The binder covers a patch of a RimI-like ribosomal protein S18 acetylase from Aquimarina where two short helical stretches meet neighbouring loops and strands. The surface is largely polar and rich in glutamate, with a few exposed hydrophobic side chains.

Target sequence: MRKEIIVEANVNDAEEITSLTKISKAFWGYDDEQIKKWEKDLTITKEYIIKNEVYKMTSDDIIKGYYSYIEKEGSVVELDNIFLHPSSIGKGYGSVLMNDFLKKIQESNFEKVRLYAEPKAEKFYIKFGFKTVGKIESSIPNRFLPVMELAIK

Starting binder, a 72-residue minibinder: SDEILKEIEKMIKILKEMVKKSGNEDNEENFEVLSEFFEDVKEAAKNGEDVEEKIEYLIKIVPGLLRKLLRQ

Predicted starting complex, target first:
């Protein structure tokens, strides 16, 4: 029986996860020049994996997606990354990742999730009850990211 | 400062013993990454480089390592 599995990422996953992040950004319409400018921001280092909470989704030992989150002040958690390989889009795997993340947060003492959405993905987060509460300028001048929040009960 | 690096080295030796006691390969791999990062910081300091940002980053890695170690 084939089944996707979500487990903690290992430091040896850093290169594969970085590659997946860049491939996903390219799928969202960012060209190679922009992705090169973001090299540092899109690189998931071994140190990042140790420092933060990173979870990978695998199918047949291939990483199909991942998410990562960071504890912030005031019982807030930031969903820092959530990415799927483009070949896995449209198959419900984004919801699998999000539901796994939300289950972990609901079992914690966090009271709020915050994220900075890729603009083309805002509707995905609205589906899970996130509300847009503002915007923040991205590293691209005059390009703004929705600031989205979800209250955890 | 040289005093801060000495304190960090003491902490890393304690972490090494905790990781060895865990018997977990993932914890050992995490510790090796931390240890290599610390060696790079010591080398940079020896070469007269400003290491304040590197030390701050190293210090922020440790709680993540501990959280994963204690979860096992």
């Amino acid at each position: 029986m084939r089944k996707e599995i979500i487990v903690e990422a290992n430091v040896n996953d850093a290169e594969e996860i970085t590659s997946l992040t860049k491939i996903s950004k390219a799928f969202w319409g960012y060209d190679d020049e922009q992705i090169k400018k973001w090299e540092k921001d899109l690189t998931i280092t071994k140190e990042y994996i140790i420092k933060n909470e990173v979870y990978k989704m695998t199918s047949d030992d291939i990483i199909k997606g991942y998410y990562s989150y960071i504890e912030k002040e005031g019982s807030v958690v930031e969903l820092d990354n959530i990415f799927l390989h483009p070949s896995s889009i449209g198959k419900g795997y984004g919801s699998v990742l999000m539901n796994d993340f939300l289950k972990k947060i609901q079992e914690s003492n966090f009271e709020k999730v915050r994220l900075y959405a890729e603009p083309k993905a805002e509707k995905f987060y609205i589906k899970f009850g996130f509300k847009t509460v503002g915007k923040i300028e991205s590293s691209i001048p005059n390009r703004f990211l929705p600031v989205m929040e979800l209250a955890i009960k | 400062s040289d005093e801060i690096l000495k304190e960090i080295e003491k902490m890393i030796k304690i972490l090494k013993e905790m990781v060895k006691k865990s018997g977990n390969e993932d914890n050992e791999e995490n510790f090796e990454v931390l240890s290599e990062f610390f060696e790079d910081v010591k080398e940079a300091a020896k070469n007269g480089e400003d290491v304040e940002e590197k030390i701050e980053y190293l210090i922020k890695i440790v709680p993540g390592l501990l959280r994963k170690l204690l979860r096992q």

The binder's second helix lies against the target's Asn10, Val11, Asn12, Lys46, Glu47 and Ile50. Its third helix also meets Glu47 and Ile50, and continues past Lys51 toward Glu8 and Glu53. All structures and binding effects described here are computed and would need confirming by experiment. Each design is built from and compared with the parent sequence, meaning the best one so far.

## Design 1: L65E

With L65E, computed binding goes down sharply. Leu65, on the binder's third helix, only grazes the target's Ile50, and the variant has no reliable docked position. A charge may be poorly tolerated beside Ile50, or the leucine may support the binder's own fold.

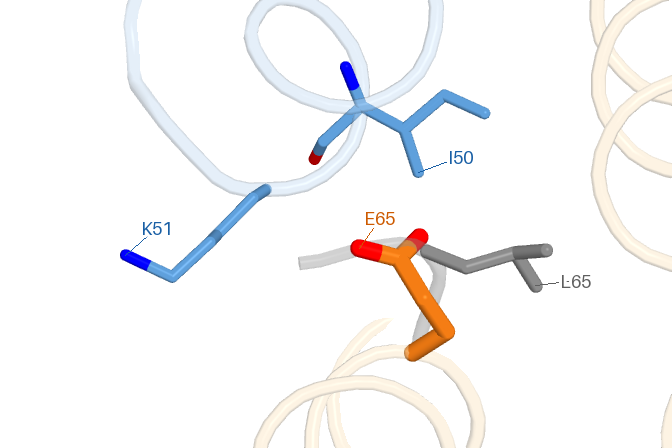
L65E, laid onto the parent's pose, near the target's Ile50 and Lys51, with the old side chain gray, the new one orange and target residues blue. These views use one predicted model apiece and draw its polar contacts as dashes; the discussion ignores those that don't recur across predictions.

## Design 2: L69V

L69V is predicted to be harmless. Neither side chain at this third-helix position keeps a steady hold on the target, which probably explains the tolerance. The binder's Tyr57 gains contact with the target's Lys51, but the parent is retained.

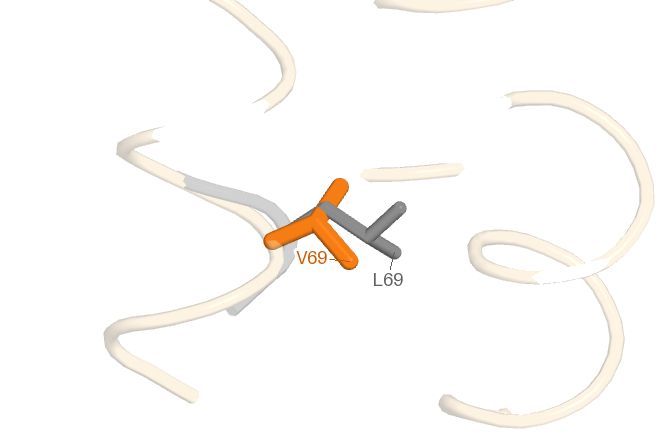
L69V, with no target residue near enough to be drawn.

## Design 3: D26N and K60M

Together, D26N and K60M are predicted to diminish binding. In the parent, second-helix Asp26 hydrogen-bonds to the target's Asn10, and third-helix Lys60 rests against the target's Lys51. The variant cannot be placed with confidence, and the loss cannot be assigned to either replacement.

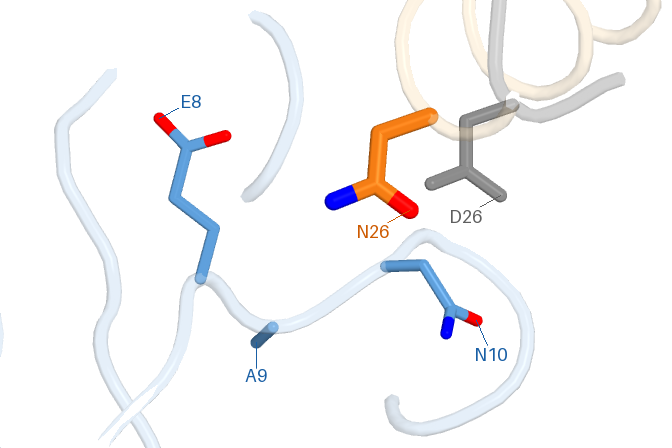
D26N beside the target's Glu8, Ala9 and Asn10.

## Design 4: R67N

R67N is predicted to be very harmful. Arg67, on the binder's third helix, donates a hydrogen bond to the backbone of the target's Lys51 and forms a salt bridge with Glu53. Asparagine is shorter and uncharged, so it probably cannot do both jobs, and the docking becomes uncertain.

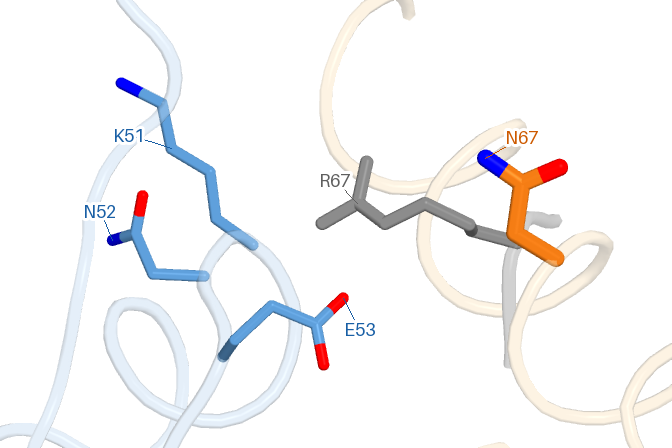
R67N with the target's Lys51, Asn52 and Glu53.

## Design 5: R67V

Computed binding also goes down steeply with R67V. Valine's side chain can supply neither arginine's hydrogen bond nor its salt bridge, and again no dependable pose emerges.

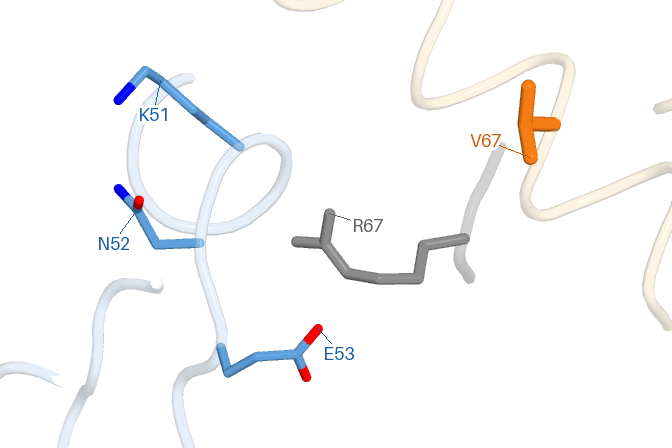
R67V, superimposed on the parent's pose, with the target's Lys51, Asn52 and Glu53.

## Design 6: R67K

R67K leaves computed binding about level. Lysine gives up the backbone hydrogen bond but forms salt bridges with the target's Glu53 and Glu71. Set beside asparagine and valine, this suggests that a long, positive side chain is what matters here. The parent keeps arginine.

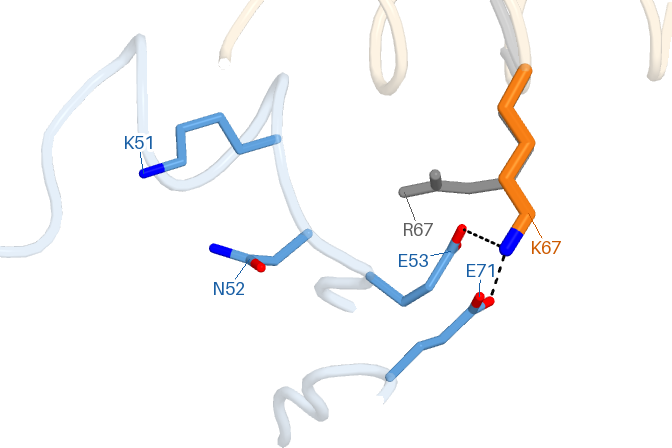
R67K with the target's Lys51, Asn52, Glu53 and Glu71.

## Design 7: E29D

E29D is predicted to boost binding. On the binder's second helix, Glu29 hydrogen-bonds to the target's Asn10 and Asn12, whereas Asp29 bonds only to Asn10 and nestles against it. The binder's Lys68 also loses its packing against Ile50. The shorter acid may fit more snugly, though the contacts do not clearly explain the gain. Asp29 enters the parent sequence.

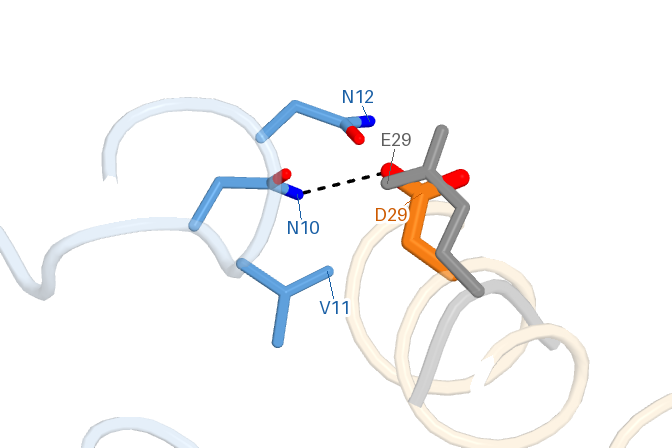
E29D beside the target's Asn10, Val11 and Asn12.

## Design 8: K60R

The replacement K60R is predicted to be harmless. The binder's Lys60 now makes only marginal contact with the target's Lys51, and arginine brings its positive charge close to that like-charged residue. With no favorable pairing added, it is not adopted.

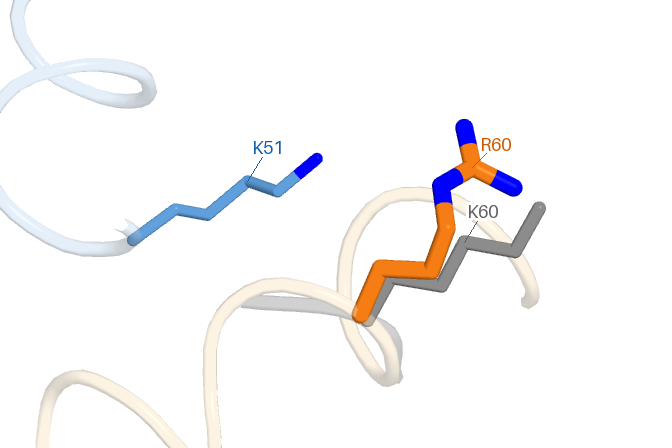
K60R next to the target's Lys51.

## Design 9: Y57E

Computed binding goes up with Y57E. Tyr57, on the binder's third helix, lies against the target's Glu47, while the new glutamate just brushes Lys51. Attraction between these opposite charges may account for the gain, although no salt bridge appears in this model. Glu57 is carried forward.

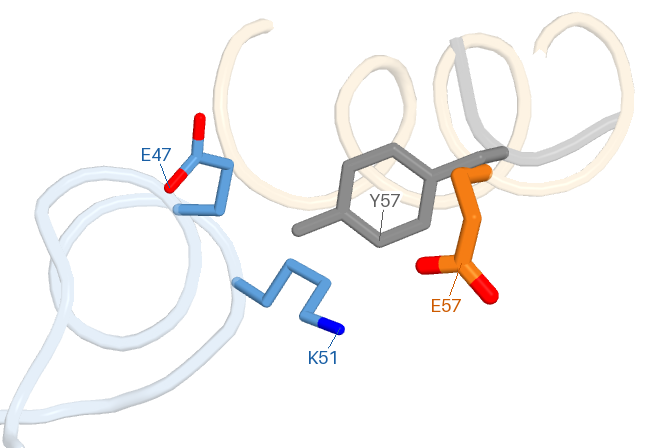
Y57E with the target's Glu47 and Lys51.

## Design 10: N30K

N30K is predicted to be helpful and joins the parent sequence. Both side chains at this second-helix position pack against the target's Ile50, but lysine offers a longer hydrocarbon stem and a positive tip that may suit the acidic surface.

Other binder residues adjust. Asp26 takes over from Asp29 in packing against Asn10, Asp29 bonds to Asn12, Val33 touches Glu47, and Lys68 loses a hydrogen bond to the Ile49 backbone.

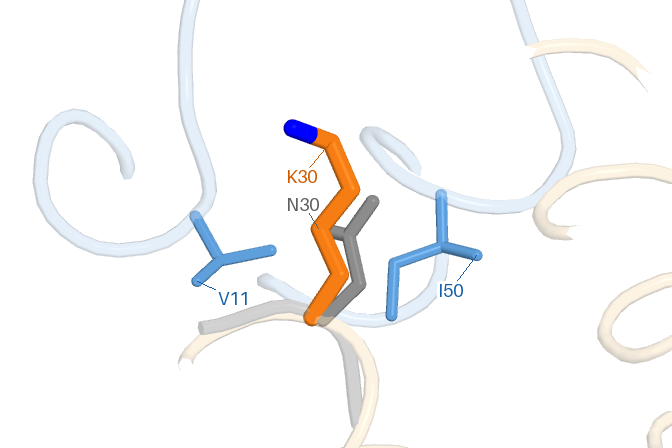
N30K with the target's Val11 and Ile50.

## Design 11: K68A

K68A is predicted to diminish binding greatly. The binder's third-helix Lys68 hydrogen-bonds to the backbone of the target's Ile50 and Asn52, leans on Ile50 and pairs with Glu53. Alanine keeps none of these contacts, so the loss probably reflects several interactions that depend on one side chain.

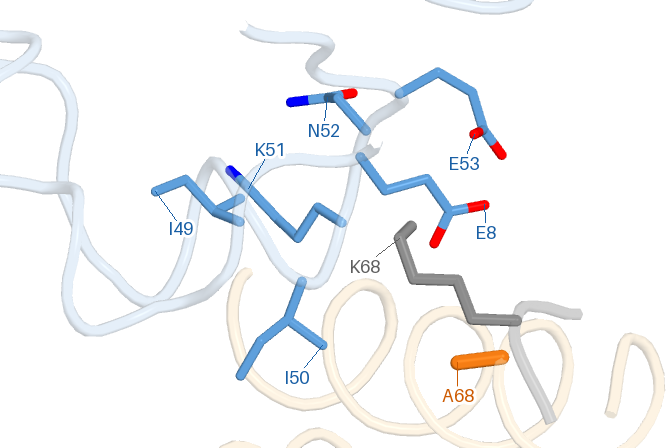
K68A with the target's Glu8 and the stretch from Ile49 to Glu53.

## Design 12: V33I

With V33I, computed binding goes down. Val33, on the binder's second helix, sits among the target's Val11, Lys46, Glu47 and Ile50, and isoleucine touches the same residues. The contacts do not explain the loss, but the extra carbon may crowd a site that valine already fills.

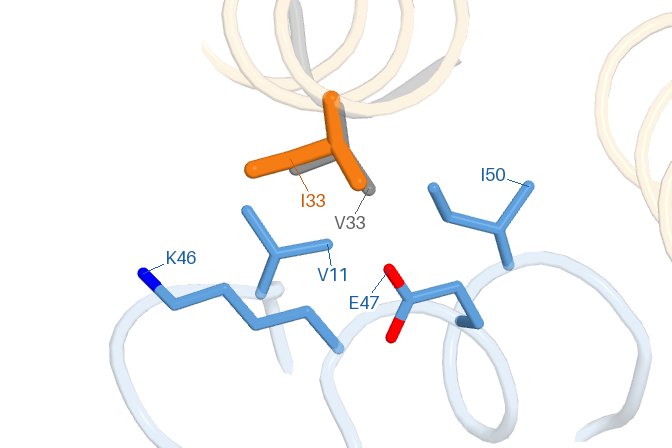
V33I among the target's Val11, Lys46, Glu47 and Ile50.

## Design 13: K60D

K60D is predicted to be harmful. Like lysine, aspartate rests against the target's Lys51, and despite the opposite charges no salt bridge forms. The reason for the decline is unclear, though repulsion from the binder's own Glu57, a helical turn away, is possible.

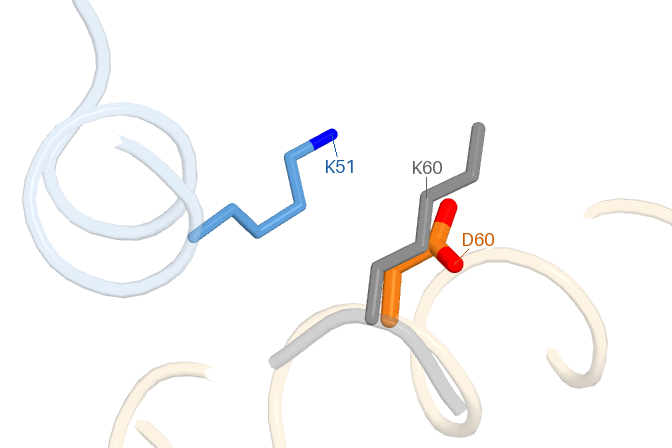
K60D next to the target's Lys51.

## Design 14: R71Y

Computed binding goes down markedly with R71Y. Arg71, at the end of the binder's third helix, forms salt bridges with the target's Glu8 and Glu53, whereas uncharged tyrosine finds no lasting contact.

The binder's Lys30 and Lys68 now pair with Glu8, but Lys60 leaves Lys51, Ile61 leaves Glu47, and Arg67 loses its backbone hydrogen bond. Arg71 therefore appears to help seat the whole helix.

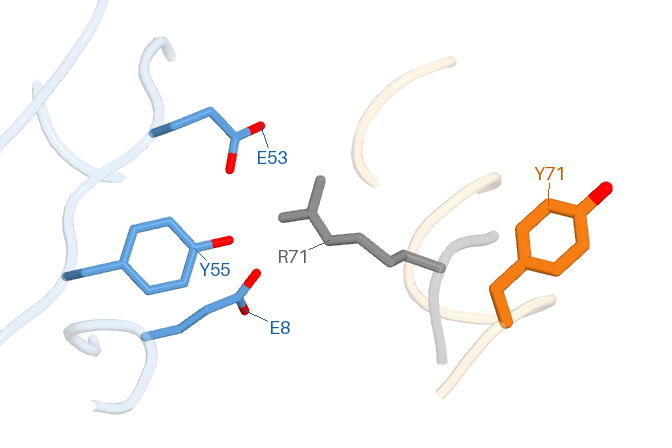
R71Y with the target's Glu8, Glu53 and Tyr55.

## Design 15: F37Y and I61M

The combination of F37Y and I61M is predicted to boost binding, and both are kept. Tyr37, on the second helix, packs against the target's Glu47 as phenylalanine does. Met61, on the third, retains isoleucine's contacts with Glu47 and Ile50 but not Lys51. The binder's Lys30 also reaches Val11, while Val33 leaves Glu47.

Tyrosine's hydroxyl may suit the polar surroundings, and flexible methionine may settle better against Ile50, but their contributions cannot be separated.

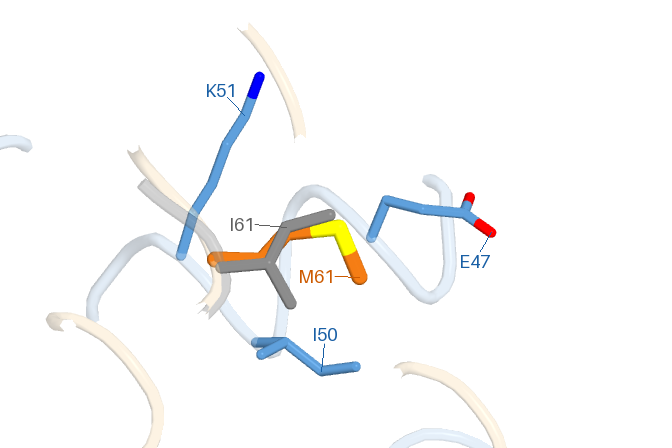
I61M with the target's Glu47, Ile50 and Lys51.

## Design 16: D40N and K60Q

D40N with K60Q leaves computed binding essentially unchanged. Position 40, on the second helix, has no stable target contact as either residue. Gln60 lies against the target's Lys51 as lysine does, and the binder's Met61 now touches it too. Position 60 thus seems not to need a positive charge, but neither replacement is carried forward.

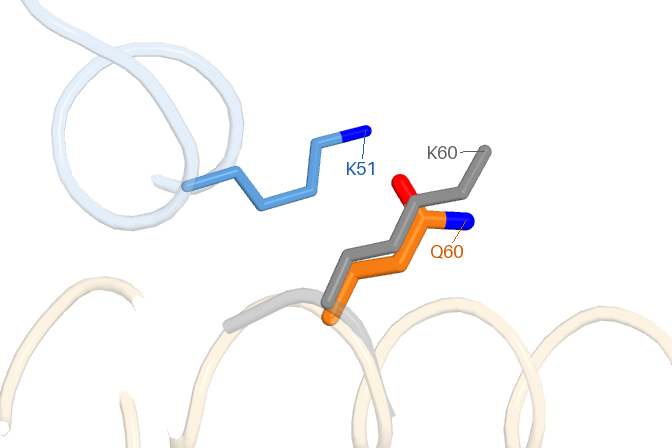
K60Q next to the target's Lys51.

## Design 17: K30E

K30E is predicted to be strongly harmful. Glutamate preserves lysine's packing against the target's Val11 and Ile50, but the binder's Lys68 loses its salt bridge to Glu53 while regaining a bond to the Ile49 backbone. With lysine favored over asparagine and glutamate disfavored, charge is the likely cause, perhaps through repulsion from the target's Glu8.

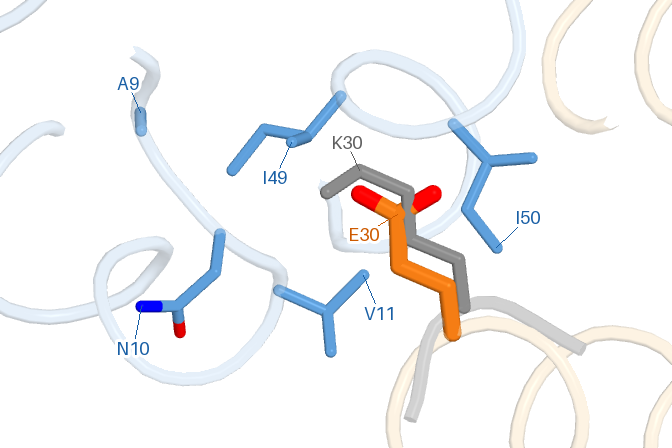
K30E with the target's Ala9, Asn10, Val11, Ile49 and Ile50.

## What the predictions favor

The best sequence is design 15, which carries E29D, N30K, F37Y, Y57E and I61M. Its interface is confidently modelled, and its predicted binding is far stronger than that of the starting binder.

Final sequence: SDEILKEIEKMIKILKEMVKKSGNEDNEDKFEVLSEYFEDVKEAAKNGEDVEEKIEELIKMVPGLLRKLLRQ

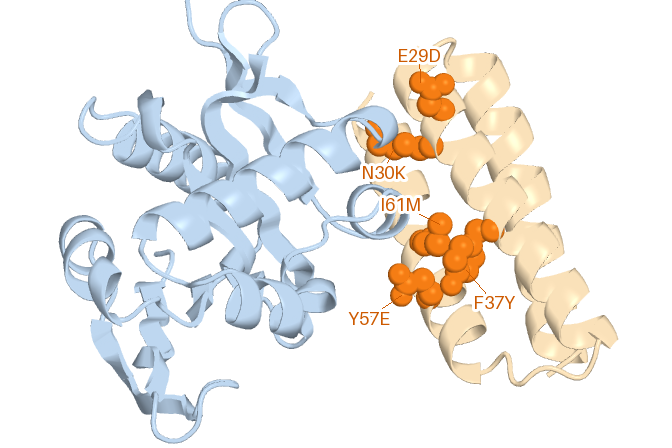
The final complex, with the target pale blue, the binder pale orange and side chains that differ from the start as orange spheres.

The predictions favor long, positive side chains at binder positions 67, 68 and 71, facing the target's Glu8, Glu53 and Glu71 and the backbone from Ile50 to Asn52. Lysine can stand in for Arg67, but every uncharged replacement tried in this cluster is very costly.

Around the target's Val11, Glu47 and Ile50, they favor close packing from the binder's Lys30, a compact Val33, and Tyr37 with Met61, the last two tested only together. At the edges, Asp26 rests against the target's Asn10, and Glu57 forms a salt bridge with Lys51 in the final model. Aspartate is preferred to glutamate at position 29, although it has no steady contact in that model.

The changes to avoid are an acid at binder position 30, 60 or 65, extra bulk at 33, and loss of positive charge at 67, 68 or 71.